Engineer: The target is a cysteine-rich CPCC domain-containing protein from Enterobacterales: MIEKRSCLLPLEVGCAACHYLVFKDKKESFFEICPVCGWQNDGTKGNEYSGCNHSSMNDYRQTEDFEKNCLANSTFYIKSP

The starting binder is an antibody Fv: VH: QVQLQESGPGLVKPSETLSLTCTVSGFTDTYSIIHWVRQAPGKGLEWLGVIFDPGEIHYNTPFTSRLTISVDTSKNQFSLKLSSVTAADTAVYYCARTDRSMDTHWGQGTLVTVSS VL: EIVLTQSPDFQSVTPKEKVTITCRASQSVIDLLHWYQQKPDQSPKLLIKHASELMSGIPSRFSGSGSGTDFTLTINSLEAEDAATYYCQQMRGARSTFGQGTKLEIK

Where do they meet?

Analyst: Every structure and binding effect here is computed, and none is measured. Binder residues carry HC or LC, for heavy or light chain, and unprefixed residues are the target's. Numbering is sequential along each chain.

The site is largely loops and strands. HC Ile33, HC Phe52 and HC Met102 gather around the target's aromatic pair, Phe30 and Phe31. HC Tyr31 lies along Asp42 to Thr44, and HC Arg100 pairs with Glu48. The light chain reaches Phe31, Ile33, Gln40, Gly51, Cys52 and His54.

Engineer: Compare each mutant with the parent sequence, meaning the best so far. How does HC p.Tyr31Asn with HC p.Arg100Lys change affinity?

Analyst: It probably lowers it sharply, by prediction. In CDR-H1, the tyrosine covers Asp42 to Thr44 and hydrogen-bonds to the Asp42 backbone. In CDR-H3, the arginine forms a salt bridge with Glu48. Asparagine lacks the ring, while lysine keeps the charge with a smaller tip. The mutant cannot be placed reliably, and neither substitution can be singled out.

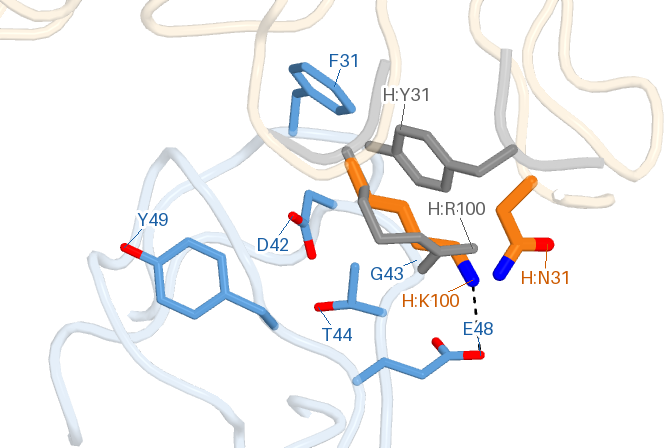
HC p.Tyr31Asn and HC p.Arg100Lys, old side chains gray and new ones orange, with target Asp42, Thr44 and Glu48 in blue. The close-ups each come from a single predicted structure, whose polar contacts are dashed; the text goes by what most predictions agree on, which may be fewer bonds.

Engineer: Help me understand how LC p.Arg92Tyr with LC p.Gly93Thr affects recognition.

Analyst: Predicted recognition suffers badly. In CDR-L3, the arginine rests against Ile33 and bonds through its backbone to Gln40, while the glycine grazes Phe31, Glu32 and Gln40. A rigid ring beside a branched residue might distort this loop, but there is no dependable pose to check.

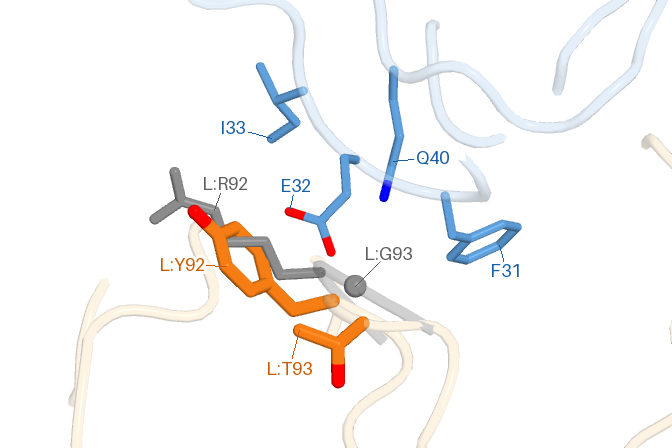
LC p.Arg92Tyr and LC p.Gly93Thr beside target Phe31, Glu32, Ile33 and Gln40.

Engineer: Rate HC p.Ile33Leu with HC p.Ser101Tyr as a modification.

Analyst: Most likely beneficial, with a large predicted gain. The leucine keeps isoleucine's contact with Phe31 and adds Phe30. The tyrosine lies against Tyr49, which serine hardly reaches. Broader hydrophobic contact plausibly outweighs HC Met102 and LC Met91 slipping off Phe31. Both substitutions enter the parent sequence.

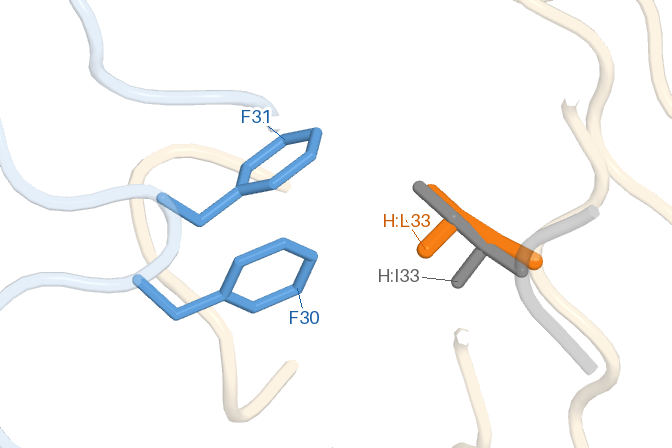
HC p.Ile33Leu beside target Phe30 and Phe31.

Engineer: How would you describe the impact of HC p.Phe52Glu with LC p.Asp31Gln?

Analyst: Strongly negative, the prediction suggests. The CDR-H2 phenylalanine sits against Phe30 and Gly43, and the CDR-L1 aspartate hydrogen-bonds to His54. No trustworthy pose emerges, though putting a carboxylate against a nonpolar ring is a plausible cost.

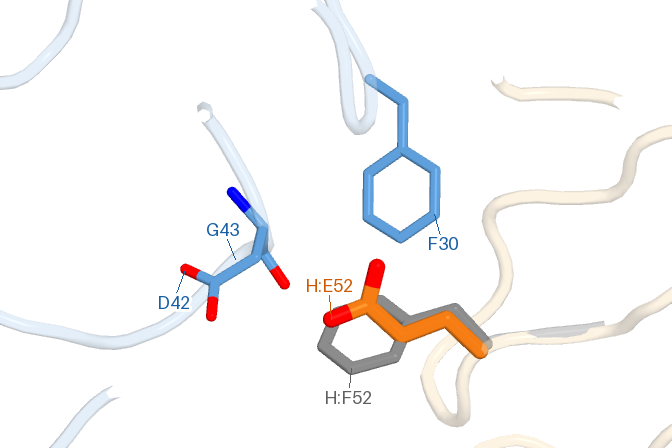
HC p.Phe52Glu overlaid on the parent pose, with target Phe30, Asp42 and Gly43.

Engineer: How does HC p.Tyr31Leu with LC p.Gly93Asn change affinity?

Analyst: Predicted affinity falls steeply. Leucine still meets Thr44 but loses tyrosine's packing and hydrogen bond at Asp42. The asparagine, like glycine, only skims the target. The HC Arg100 salt bridge and a contact between HC His58 and Phe30 also go, so the visible losses are on the heavy chain.

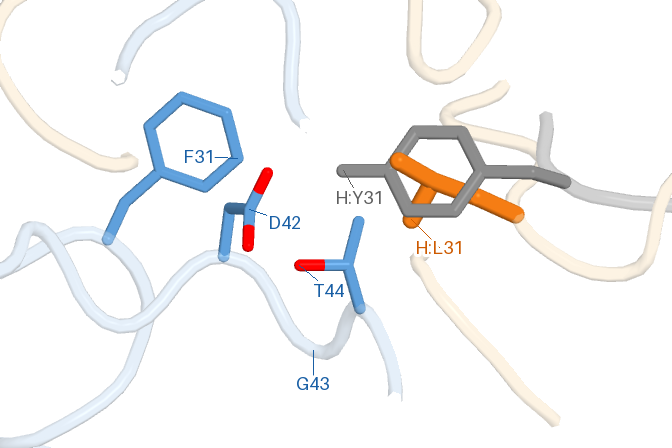
HC p.Tyr31Leu beside target Asp42, Gly43 and Thr44.

Engineer: What does HC p.Glu56Asp with HC p.Arg100Glu do to recognition?

Analyst: Recognition is expected to suffer greatly. At HC position 56, either acid pairs with Lys26 and touches Phe30. At HC position 100, glutamate keeps the backbone bond to Gly51 but loses both packing and salt bridge with Glu48. Repulsion between those two acids is the likelier culprit.

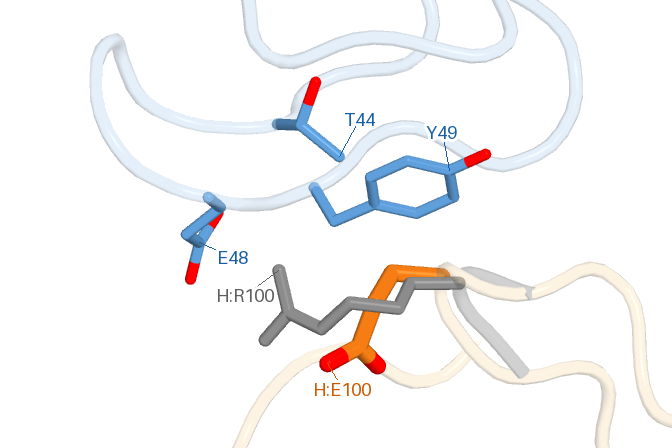
HC p.Arg100Glu beside target Thr44, Glu48 and Tyr49.

Engineer: Rate HC p.Leu33Asn with HC p.Arg100Tyr.

Analyst: Very harmful, as modelled, with no reliable placement. A polar amide replaces the leucine lying against Phe30 and Phe31, and a neutral ring replaces the charged partner of Glu48. Either mismatch could account for it.

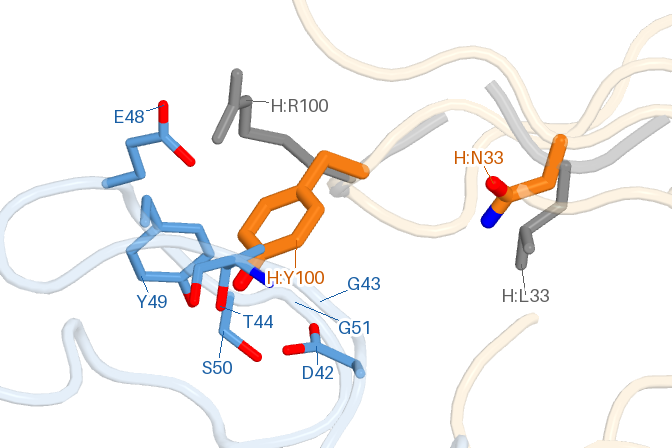
HC p.Leu33Asn and HC p.Arg100Tyr overlaid on the parent pose, with target Asp42 to Thr44 and Glu48 to Gly51.

Engineer: Describe the impact of HC p.Tyr31His with HC p.His58Asp.

Analyst: Most likely negative, by a wide computed margin. The new histidine bonds to the Gly43 backbone and gives up tyrosine's hold on Asp42. The aspartate scarcely reaches Lys27, where the old histidine meets both Lys27 and Phe30. The Glu48 salt bridge also disappears, and packing gained elsewhere apparently fails to compensate.

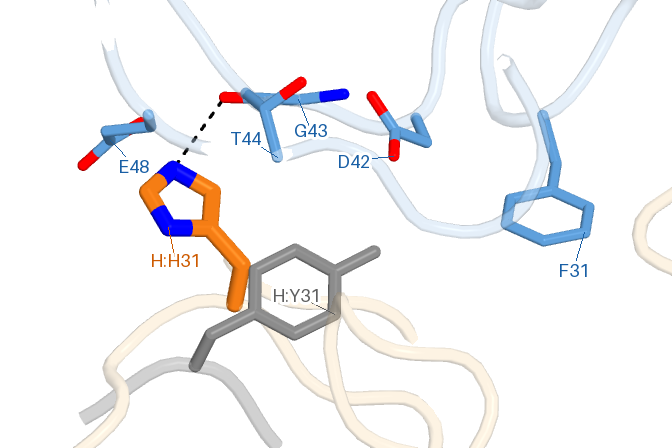
HC p.Tyr31His beside target Asp42, Gly43, Thr44 and Glu48.

Engineer: How does HC p.Glu56Ile with HC p.Tyr101His change affinity?

Analyst: It probably raises it, by prediction. Isoleucine gives up the Lys26 salt bridge but offers Phe30 a nonpolar neighbour, and histidine keeps a ring against Tyr49. HC His58 leaves Phe30 and bonds to the Lys27 backbone. HC Arg100 gains Thr44 and loses its Glu48 salt bridge, so that bridge looks dispensable. These mixed changes do not clearly explain the gain. Both substitutions join the parent sequence.

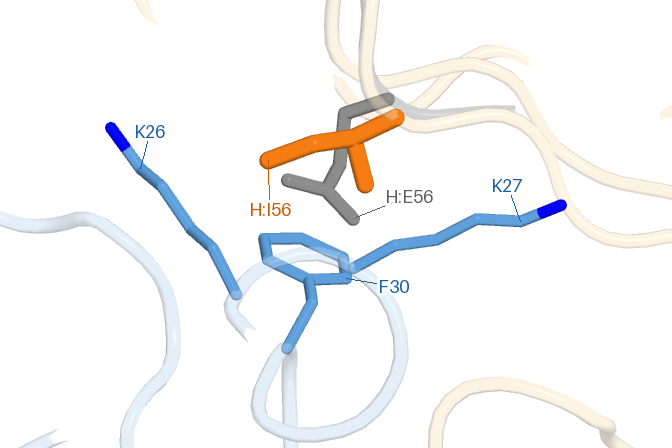
HC p.Glu56Ile beside target Lys26, Lys27 and Phe30.

Engineer: Explain the effect of HC p.Arg100Lys with LC p.Leu32Val on recognition.

Analyst: Modelled recognition suffers. Lysine restores the Glu48 salt bridge, yet lacks arginine's packing against Thr44 and Glu48 and its hydrogen bond to the Tyr49 backbone. That suggests arginine supplies more than charge, although the shorter valine also loses leucine's contact with Cys52 and may share the blame.

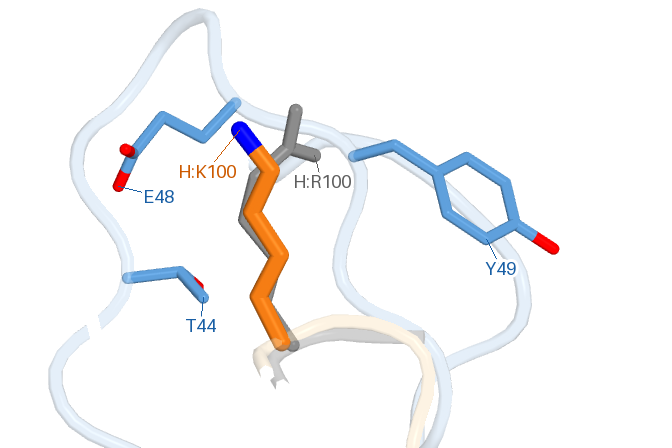
HC p.Arg100Lys beside target Thr44, Glu48 and Tyr49.

Engineer: Rate HC p.Phe52Ser with HC p.Arg100Phe.

Analyst: Severely harmful, according to the prediction. Serine seems too small to span Phe30 and Gly43, and phenylalanine cannot make arginine's side-chain bond to Tyr49. This is inference from the old contacts, since the mutant's pose is uncertain.

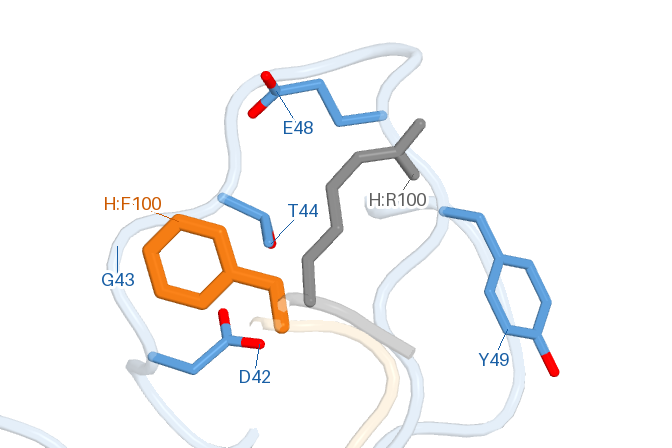
HC p.Arg100Phe beside target Asp42, Thr44, Glu48 and Tyr49.

Engineer: What is the impact of HC p.Phe52Leu with HC p.Ile57Val?

Analyst: It is expected to be negative. Leucine retains Phe30 but misses Gly43, and valine only brushes Lys27, where isoleucine makes a hydrogen bond through its backbone. Both substitutions stay hydrophobic, so size and shape probably matter in this part of CDR-H2.

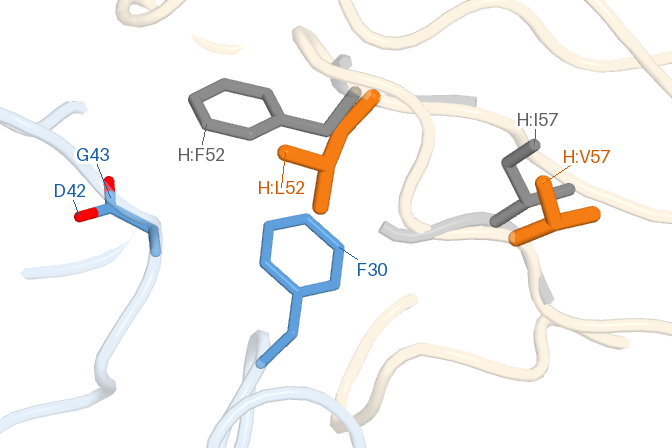
HC p.Phe52Leu and HC p.Ile57Val with target Phe30, Asp42 and Gly43.

Engineer: How does LC p.Asp31Asn with LC p.Gly93Leu change affinity?

Analyst: Predicted affinity stays about the same. Asparagine loses the hydrogen bond to His54, and LC Met91 comes off Phe31. Leucine, despite its bulk, merely skirts Phe31 and Glu32, much as glycine does. Both positions seem to have some latitude, and the parent sequence stands.

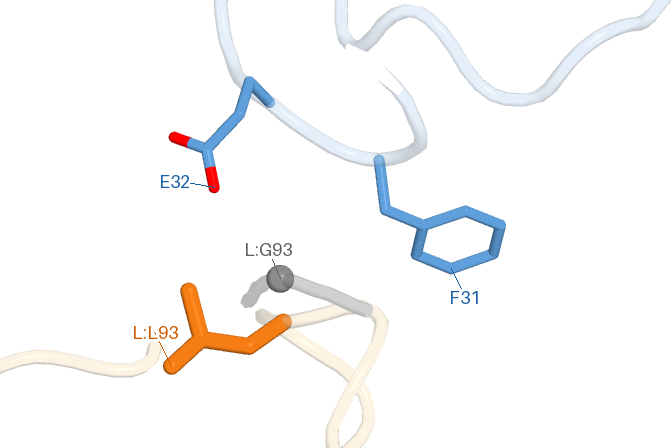
LC p.Gly93Leu beside target Phe31 and Glu32.

Engineer: How is recognition affected by HC p.Met102Phe with LC p.Ala94Tyr?

Analyst: It suffers in the prediction. The flexible methionine fits against Phe31, Gly51 and Cys52 in the current parent sequence, whereas phenylalanine finds no lasting contact, perhaps because it is too rigid. The tyrosine adds a hydrogen bond to Glu28 that alanine lacks, apparently without making up the difference.

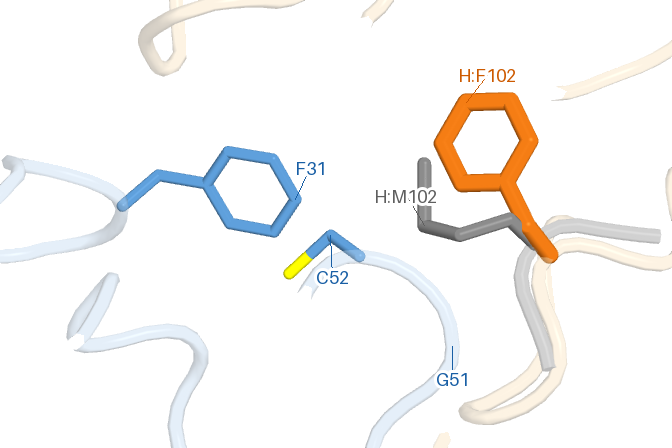
HC p.Met102Phe beside target Phe31, Gly51 and Cys52.

Engineer: Rate HC p.Tyr31Phe with HC p.Met102Arg.

Analyst: Most likely harmful, with a large computed loss. Without the hydroxyl, the ring loses Asp42 and Gly43 and keeps only Thr44. The new arginine preserves methionine's contacts and forms a salt bridge with Asp42, but HC Phe52 leaves Gly43 and HC Arg100 loses its Tyr49 bond. Either substitution could be loosening the hold on this target loop.

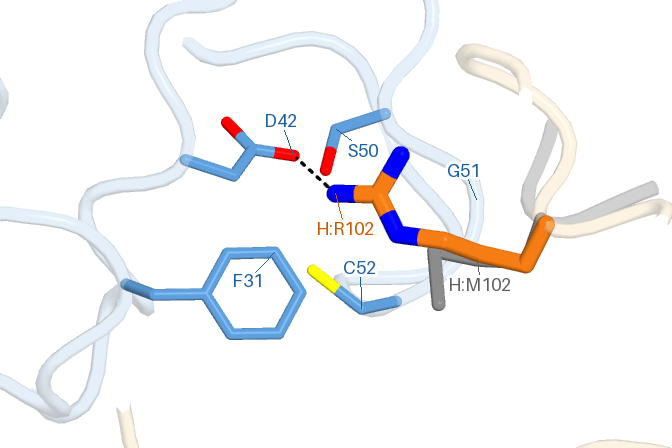
HC p.Met102Arg beside target Phe31, Asp42, Gly51 and Cys52.

Engineer: How would you describe the impact of HC p.Ile56Pro with LC p.Arg95Asn?

Analyst: Strongly negative, as predicted. Proline keeps Phe30 and adds Lys27, but asparagine drops arginine's salt bridge to Glu28 and finds no stable replacement. HC Phe52 again loses Gly43, and HC Arg100 its Tyr49 bond. The missing charge pair or proline's constrained backbone could be responsible.

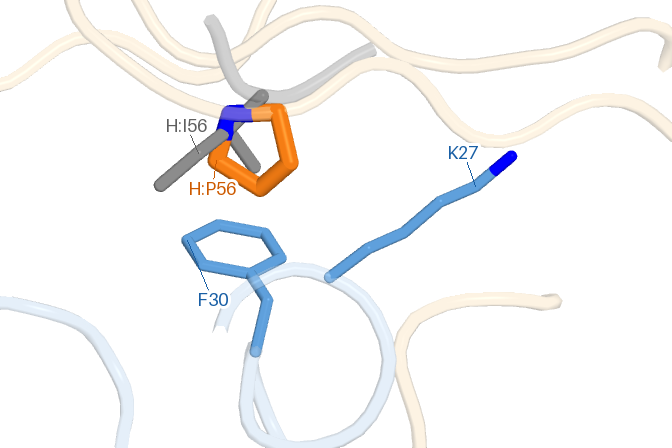
HC p.Ile56Pro beside target Lys27 and Phe30.

Engineer: How does HC p.Gly55Glu with LC p.Gly93Thr change affinity?

Analyst: Predicted affinity rises. Like the glycines, both new residues make only glancing contact, glutamate with Lys26 and Lys27, and threonine with Phe31. HC Met102 and LC Met91 lose Phe31. The contacts do not explain the gain, though attraction to the two lysines may help. Both substitutions are kept. Since the threonine is tolerated here, LC p.Arg92Tyr becomes the likelier cause of the loss when those two are paired.

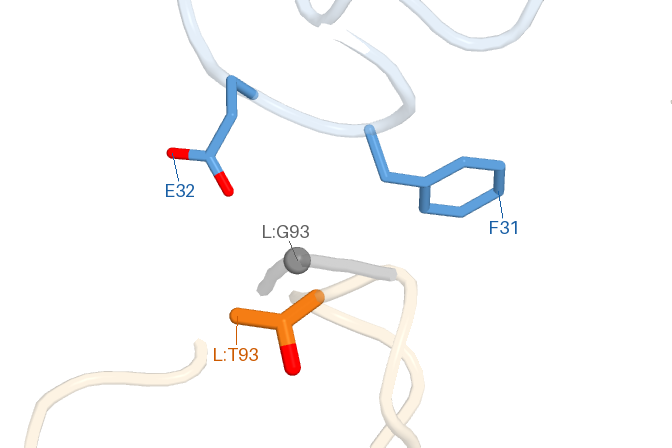
LC p.Gly93Thr beside target Phe31 and Glu32.

Engineer: Which design ranks best overall?

Analyst: That last mutant, which has a confidently modelled interface and is predicted to bind far better than the start. It carries HC p.Ile33Leu, HC p.Gly55Glu, HC p.Glu56Ile, HC p.Ser101His and LC p.Gly93Thr: VH: QVQLQESGPGLVKPSETLSLTCTVSGFTDTYSLIHWVRQAPGKGLEWLGVIFDPEIIHYNTPFTSRLTISVDTSKNQFSLKLSSVTAADTAVYYCARTDRHMDTHWGQGTLVTVSS VL: EIVLTQSPDFQSVTPKEKVTITCRASQSVIDLLHWYQQKPDQSPKLLIKHASELMSGIPSRFSGSGSGTDFTLTINSLEAEDAATYYCQQMRTARSTFGQGTKLEIK

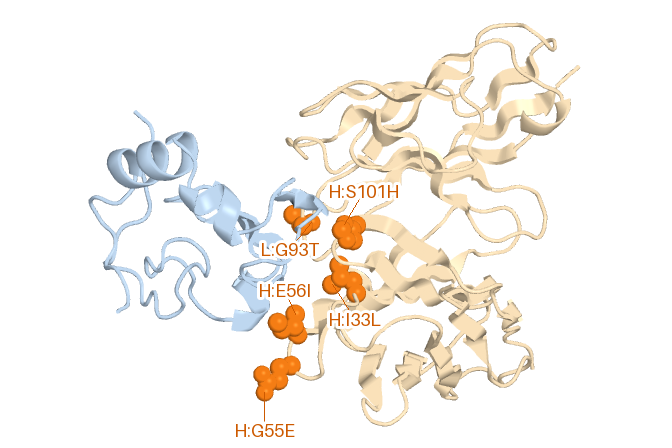
The final complex, target pale blue and binder pale orange, with side chains that differ from the start as orange spheres.

Engineer: What does this target want from a binder?

Analyst: The substitutions come in pairs, so each preference is an inference. The predictions favor nonpolar cover for Phe30 and Phe31 from HC Leu33, HC Phe52 and HC Ile56, and a ring at HC position 101 against Tyr49. Along Asp42 to Cys52, they favor HC Tyr31 for its ring and hydroxyl, HC Arg100 for its packing and hydrogen bonding, and flexible HC Met102. On the light chain, they favor keeping LC Leu32 at Cys52, LC Arg92 at Ile33 and LC Arg95 opposite Glu28.

HC position 55 and LC position 93 leave room for variation. The predictions argue against polar residues at HC positions 33 and 52, an acid facing Glu48, and even conservative replacements for HC Tyr31 or HC Arg100. They also discourage trading close packing and hydrogen bonds to the target backbone for an extra salt bridge.